Interviewer: What is the target, and where does the binder sit?

Designer: It is the protein component of bacterial ribonuclease P, the enzyme that trims precursor tRNA. The binder, a nanobody, covers a site made of a helix and nearby strands and loops. All structures and binding effects here are predictions, and none has been measured.

Interviewer: The target sequence is: MSPAAGKPPVPGSRHTLPKSERIRRRSEFSALFESGRRIHTGSLTVILGRNPSGTRRLGLVVGRRVAKTAVRRNRMKRLLREFFRLNKHRLPASQDILIVARKDFSSMKCQDLCGELEKALAGRMKA

The starting nanobody is: EVQLVESGGGLVQAGGSLGLSCSASGLVDDILLTGWYRQAPGKQREFVARISIVGNTKYADTVKGRFTISRDNAKNTVYLQMNSLKPEDTAVYYCSSLDMFLYTYWGQGTLVTVSS

A model of the two together, with the target as the first chain:
């Protein structure tokens, strides 16, 4: 998708996801933990599953044990939401992706985190 | 933090039945899976059964048809009904839970002895 010429993207307001793109219920998390395909990386555990809604959905788990301050946890969530927003079209339809933080990556550059996720999802996303 | 307390262990004759309970306390809303493992003397700990918060169950092949895992959400308690017990079922039975952050909690265990 080519952006319209002449104005930069507006940051911040485009980081939120609509309800239809979010995994929100405990029962949905439980189903993914029980039966989803798990991919472990240095910083993350990525869990993949199918959903009945026909959309691509993101779930995030960032606990206090990995990042002590809310500011750091929110930065981590923002980095992950941005990855999803920019790449969701490359995922199969009806795909749930749940990302569990295993380390504090709040200081990681976006390109390094994106690289880690690209490697983890190799062969599961379109080029 | 989550604490798990098992109860119900004891001595039972082969062919008999025994019910175990696992009561959870603390931050129980984060728990997604609870199950039972057992360890016989001199052997490695092995999976017995598990139940998710939506009620999906899984059993080890060695206990299918004899053991039933169930959950009472109001009491934050998971039960293991053990029927047709064999001497090979003798072990310390441990309750274990997995939370949404992928941390695992263990109880202290309860001894089940099945006499021939």
């Amino acid at each position: 998708m080519s952006p319209a010429a002449g104005k930069p993207p507006v940051p911040g307001s485009r980081h939120t996801l609509p309800k239809s793109e979010r995994i929100r219920r405990r029962s949905e998390f439980s189903a993914l933990f029980e039966s989803g395909r798990r991919i472990h990386t240095g910083s993350l555990t990525v869990i993949l599953g199918r959903n009945p809604s026909g959309t691509r959905r993101l779930g995030l788990v960032v606990g206090r044990r990995v990042a002590k301050t809310a500011v750091r946890r929110n930065r981590m969530k923002r980095l992950l939401r941005e990855f999803f927003r920019l790449n969701k079209h490359r995922l199969p339809a009806s795909q749930d992706i749940l990302i569990v933080a295993r380390k504090d990556f709040s200081s990681m550059k976006c390109q390094d985190l994106c690289g880690e996720l690209e490697k983890a999802l190799a062969g599961r996303m379109k080029a | 933090e989550v604490q798990l307390v098992e109860s119900g262990g004891g001595l039972v004759q082969a062919g008999g039945s025994l019910g175990l309970s696992c009561s959870a306390s603390g931050l129980v809303d984060d728990i997604l899976l609870t199950g039972w493992y057992r360890q016989a003397p001199g052997k490695q700990r092995e999976f017995v059964a598990r139940i998710s918060i939506v009620g999906n169950t899984k059993y080890a092949d060695t206990v299918k048809g004899r053991f039933t895992i169930s959950r009472d959400n109001a009491k934050n308690t998971v039960y293991l009904q053990m029927n047709s017990l064999k001497p090979e079922d003798t072990a310390v039975y441990y309750c274990s839970s997995l939370d949404m952050f992928l941390y695992t909690y263990w109880g202290q265990g309860t001894l089940v002895t099945v006499s021939s």

Numbering is sequential along each chain, with no antibody scheme. How do they meet?

Designer: The nanobody's CDR1 and CDR2 loops lie along the target helix from R26 to F33. CDR3 touches that helix too, and reaches the target's strand residues T45, V61 and V100 and loop residues G63 and R65. Each step is compared with the baseline, the best design so far.

Interviewer: The first step is F101H/L102M in CDR3. What happens?

Designer: F101 starts against target V61 and G63, and L102 against target F33, T45 and V100. Computed binding goes up, and both substitutions enter the baseline. H101 retains only V61, while M102 keeps leucine's partners and adds target R38. Flexible methionine may fit this patch more closely, but neither substitution can be credited alone.

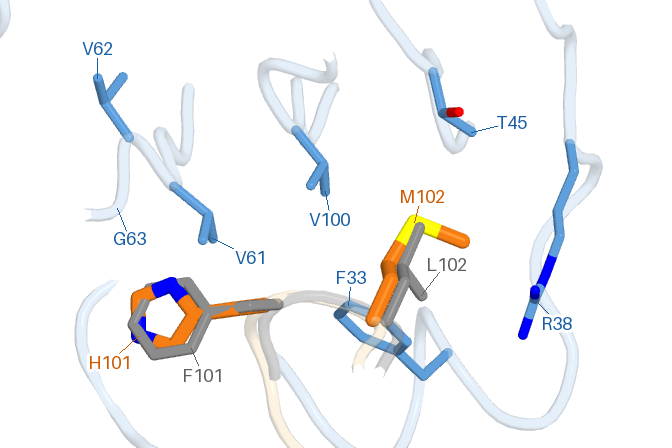
F101H/L102M near target F33, R38, T45, V61 and V100, with old side chains gray, new ones orange and target residues blue. The close-ups each come from a single predicted structure, whose polar contacts are dashed; the discussion ignores those that don't recur across predictions.

Interviewer: What about I53V in CDR2, where isoleucine rests on target R26 and S30?

Designer: The score is essentially level, so I53 stays. The shorter valine touches only R26, and binder R50 gains a salt bridge to target E34. The loss and gain may offset each other.

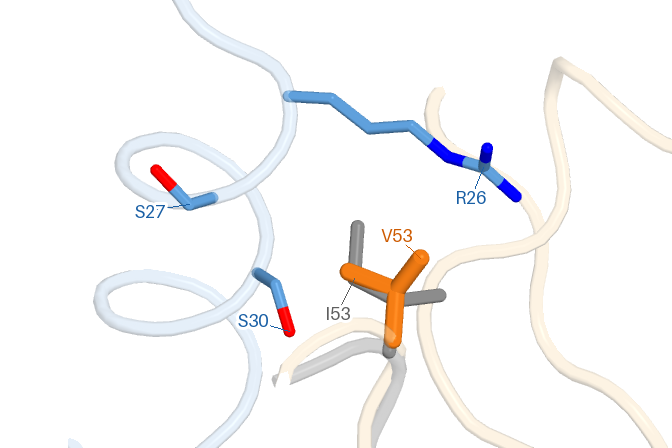
I53V beside target R26, S27 and S30.

Interviewer: D99 in CDR3 only grazes target F33. How does D99L fare?

Designer: Computed binding goes down sharply, and D99 remains. The variant has no reliably predicted placement. So faint a contact doesn't explain this, though aspartate may help shape the loop.

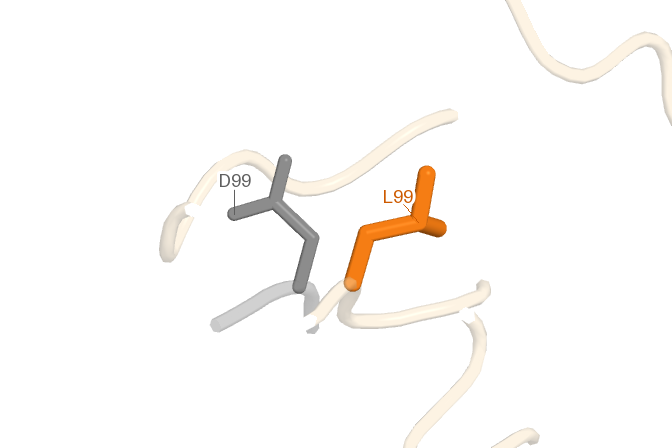
D99L in the nanobody.

Interviewer: And N56H/L98F?

Designer: N56 in CDR2 hydrogen-bonds to target E34, while L98 in CDR3 just brushes target F33 and R38. The pair scores above the baseline and is carried forward. H56 keeps the hydrogen bond and also lies against E34, and F98 settles onto target F33. Either ring may fill spare space, apparently outweighing a new approach of the binder's framework R71 to the similarly positive target R26.

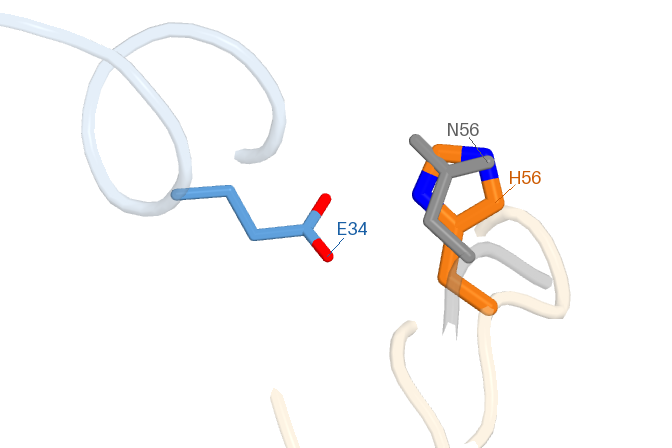
N56H beside target E34.

Interviewer: In CDR1, L32 sits against target S30 and F33. What does L32S do?

Designer: It is far inferior by the score, so leucine stays. No dependable pose emerges. Small, polar serine probably removes a hydrophobic anchor on the helix.

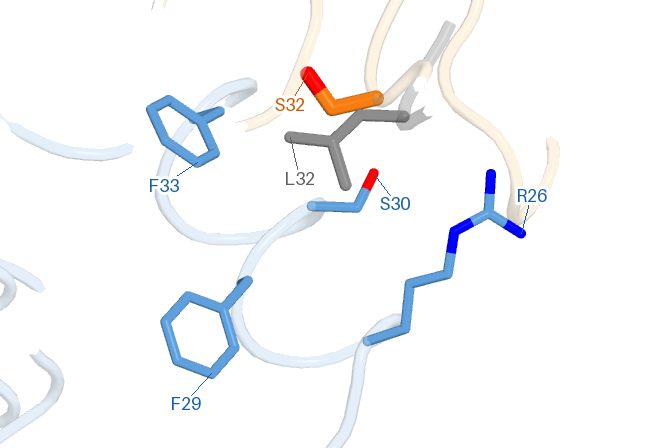
L32S among target R26, F29, S30 and F33.

Interviewer: How about H56Y/Y105T?

Designer: H56 has its hydrogen bond and close fit with target E34, and Y105 in CDR3 skims target R65. The pair scores far below the baseline and is dropped. Y56 hardly reaches E34, and T105 has no consistent partner. Tyrosine may be too long to reproduce histidine's bond, although losing the ring at 105 could also matter.

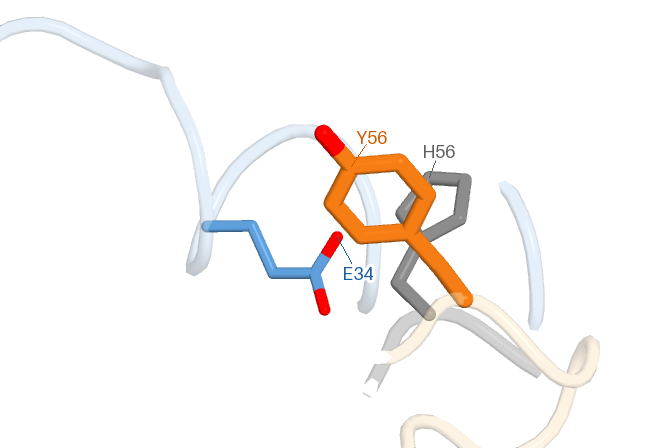
H56Y beside target E34.

Interviewer: Y103 in CDR3 lies against target R65. What follows from Y103S?

Designer: Computed binding goes down, and tyrosine is retained. Serine makes only glancing contact with R65. Elsewhere, binder H56 loses its close fit on target E34, and binder R71 parts from target R26. A broad aromatic face probably suits arginine's flat, charged end in a way serine cannot.

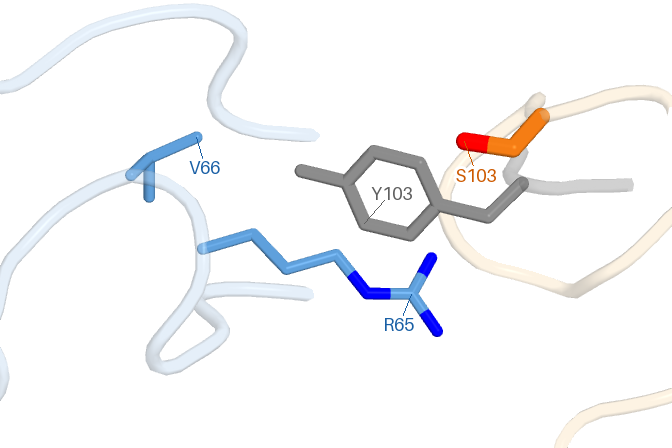
Y103S near target R65 and V66.

Interviewer: And S52H in CDR2, where serine lightly touches target S30 and E34?

Designer: That scores far below the baseline, which keeps S52. The nanobody can no longer be placed with confidence. A histidine ring may simply lack room so close to the helix.

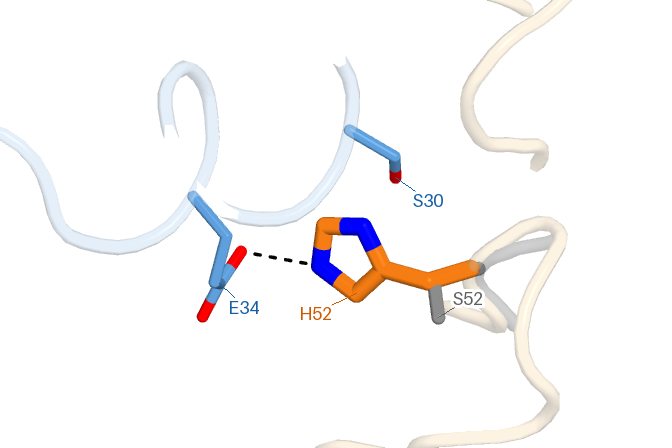
S52H near target S30 and E34.

Interviewer: What does I53V do on the present baseline, with isoleucine still against target R26 and S30?

Designer: Computed binding goes up, and V53 is adopted. Valine again touches only R26, but now backbone hydrogen bonds form from binder V28 to target R26 and from binder H101 to target R102. The same substitution is neutral before N56H/L98F, so the smaller side chain may allow a better seating only in this newer setting.

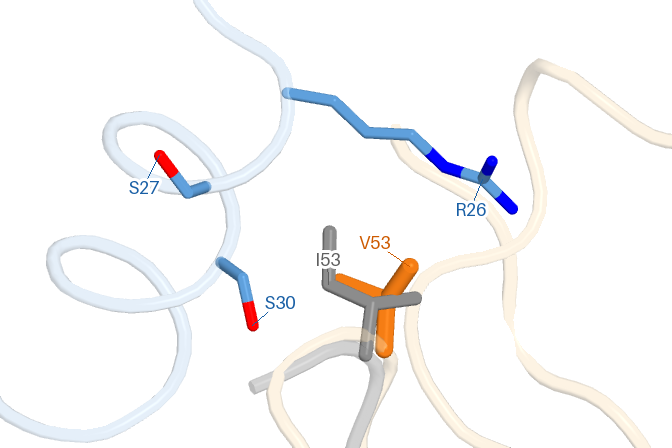
I53V with target R26, S27 and S30.

Interviewer: Y103E replaces the tyrosine lying on target R65 with an acid. How does it score?

Designer: Far below the baseline, so Y103 stays. Glutamate still lies against R65, but no salt bridge appears, and binder H101 loses its backbone bond to target R102. An opposite charge seems a poor replacement for the ring.

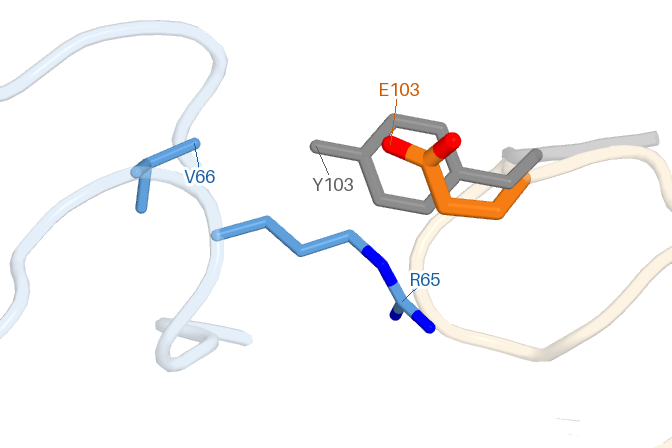
Y103E near target R65 and V66.

Interviewer: What about I31L/Y105H?

Designer: I31 in CDR1 makes a backbone hydrogen bond to target R26, and in this baseline Y105 both hydrogen-bonds to target R65 and rests on it. The pair is inferior by the score and is set aside. L31 preserves the backbone bond, whereas H105 scarcely meets R65. That suggests a cost at 105, without excluding one at 31.

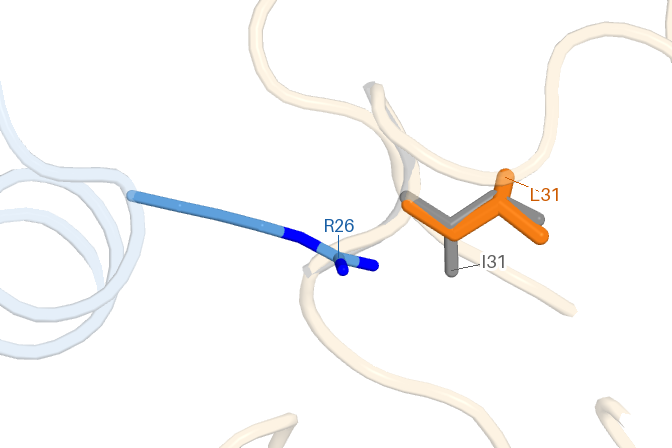
I31L beside target R26.

Interviewer: Binder L33 in CDR1 has no lasting contact with the target. What comes of L33F?

Designer: It is superior by the score and joins the baseline. The new ring lies against target S30, F33 and E34, and binder R50 forms a salt bridge with E34. The backbone bonds from binder V28 and H101 disappear. Phenylalanine probably spans a gap to the helix that leucine leaves open, which may more than repay those losses.

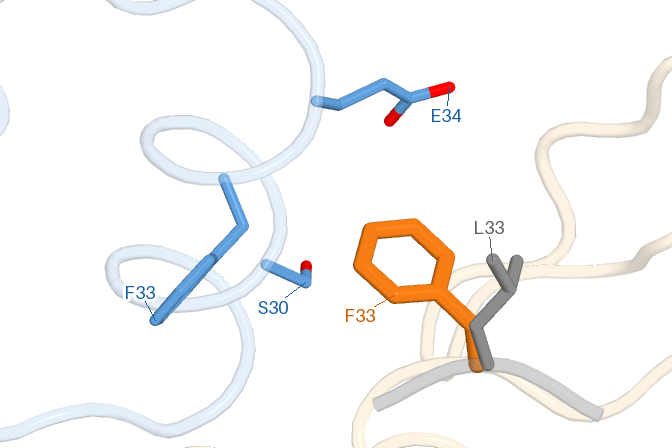
Binder L33F near target S30, F33 and E34.

Interviewer: And H101P/M102W?

Designer: H101 touches target V61, while M102 nestles among target F33, T45, V100 and R102. Computed binding goes down steeply, and neither substitution is kept. With no trustworthy pose, the cause is uncertain. Proline could distort the loop, tryptophan could overfill the patch, or both.

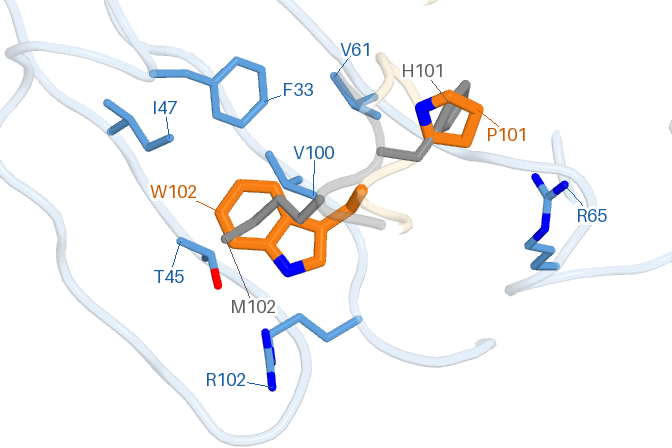
H101P/M102W near target F33, T45, V61, V100 and R102.

Interviewer: How does F98Y/H101F fare, given that F98 rests on target F33 and H101 on target V61?

Designer: It scores below the baseline, which stands. Y98 still meets target F33, F101 spreads over target V61, V62 and G63, and binder V28 regains its backbone bond to target R26. These contacts don't explain the decline. Burying tyrosine's hydroxyl might be costly, but the substitutions aren't separated.

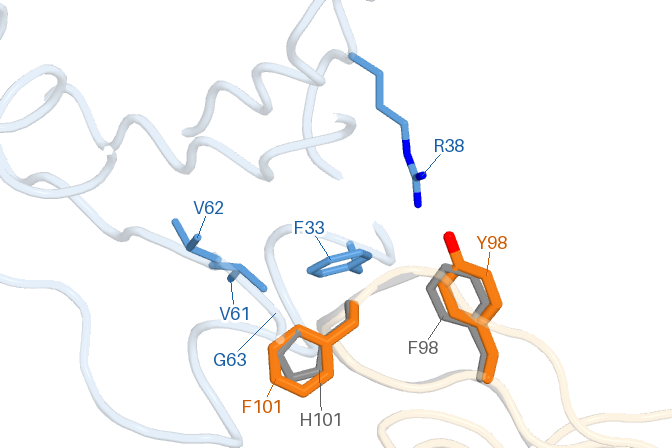
F98Y/H101F near target F33, R38, V61, V62 and G63.

Interviewer: What happens with D29G/F98I?

Designer: D29 in CDR1 has a backbone hydrogen bond to target R26, and F98 leans on target F33. The result is far inferior by the score and is discarded. G29 keeps the bond, but I98 loses regular contact with the target. Binder H56 also loses its bond to target E34, and binder M102 its contact with target R102. Removing the ring may unsettle this region, and glycine may loosen CDR1.

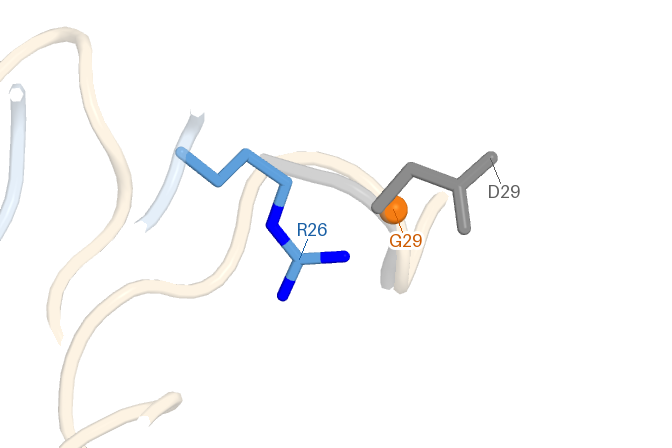
D29G beside target R26.

Interviewer: And M102L/Y103R?

Designer: M102 contacts target F33, T45, V100 and R102, and Y103 contacts target R65. Computed binding goes down a long way, so both stay. L102 reaches only target F33 and V100, while R103 presses its positive charge against R65. Repulsion and a less complete fit are both plausible contributors.

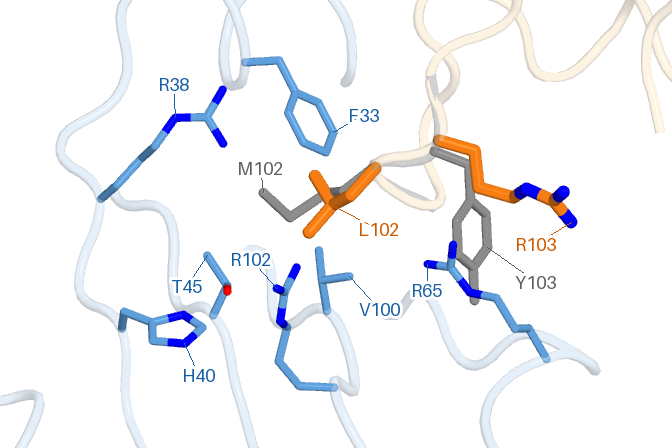
M102L/Y103R near target F33, T45, R65, V100 and R102.

Interviewer: L32 now sits against target F29, S30 and F33. What does L32F do?

Designer: It scores far below the baseline, and L32 remains. The ring touches target R26, F29 and F33, giving up S30. Binder M100 shifts from target F29 to V61, and binder M102 trades target R102 for R38. The extra bulk seems to displace CDR3. Together with the serine result, this suggests that position 32 needs leucine's size and shape as well as its hydrophobicity.

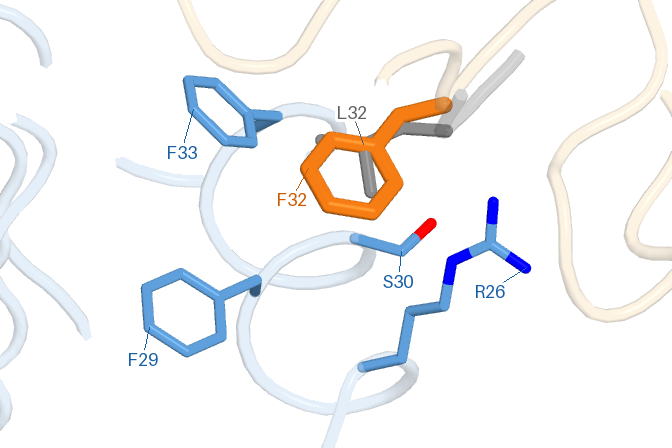
L32F among target R26, F29, S30 and F33.

Interviewer: What about V28A in CDR1, where valine only brushes target R26?

Designer: Computed binding is about unchanged, so the baseline keeps V28. Alanine brushes R26 just as lightly, suggesting that this side chain contributes little.

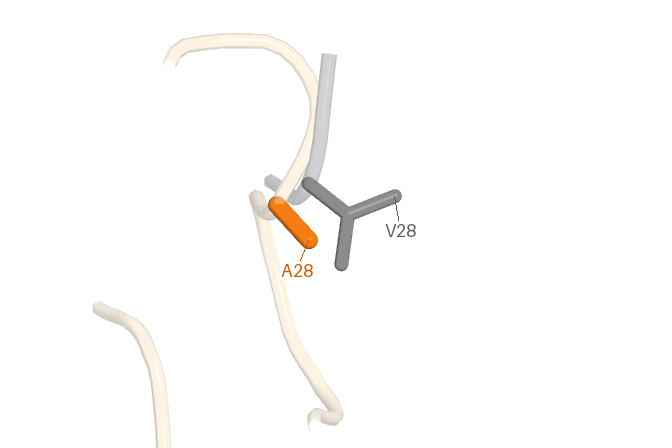
V28A in the nanobody.

Interviewer: Which design comes out best overall?

Designer: The one carrying L33F/I53V/N56H/L98F/F101H/L102M. It scores far above the start, and its interface is predicted with confidence. Its sequence is: EVQLVESGGGLVQAGGSLGLSCSASGLVDDILFTGWYRQAPGKQREFVARISVVGHTKYADTVKGRFTISRDNAKNTVYLQMNSLKPEDTAVYYCSSFDMHMYTYWGQGTLVTVSS

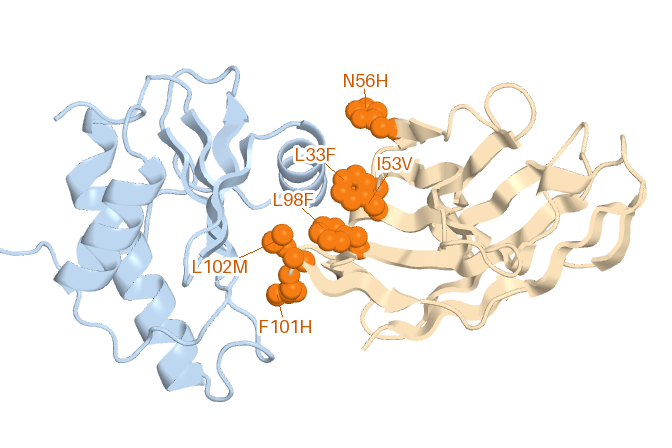
The whole final complex, with the target pale blue, the nanobody pale orange and side chains that differ from the start as orange spheres.

Interviewer: So what does this target want from a binder?

Designer: The predictions favor a closely fitted hydrophobic cluster around target F29 and F33. The binder supplies leucine at 32, phenylalanines at 33 and 98, and methionines at 100 and 102, with M102 extending to the strands and H101 beside target V61. Support for the choices at 56, 98, 101 and 102 comes only from paired substitutions.

Around that cluster, they favor a hydrogen-bonding H56 and a positive R50 facing target E34, backbone bonds from binder 29 and 31 to target R26, and an aromatic Y103 against target R65. Compact valine at binder 53 helps in one setting and is neutral in another.

On the binder, they argue against serine or phenylalanine at 32, a bulky histidine at 52, and a small or charged replacement at 103. They also favor keeping D99, which, like S52, hardly touches the target yet is costly to replace in the one substitution tried.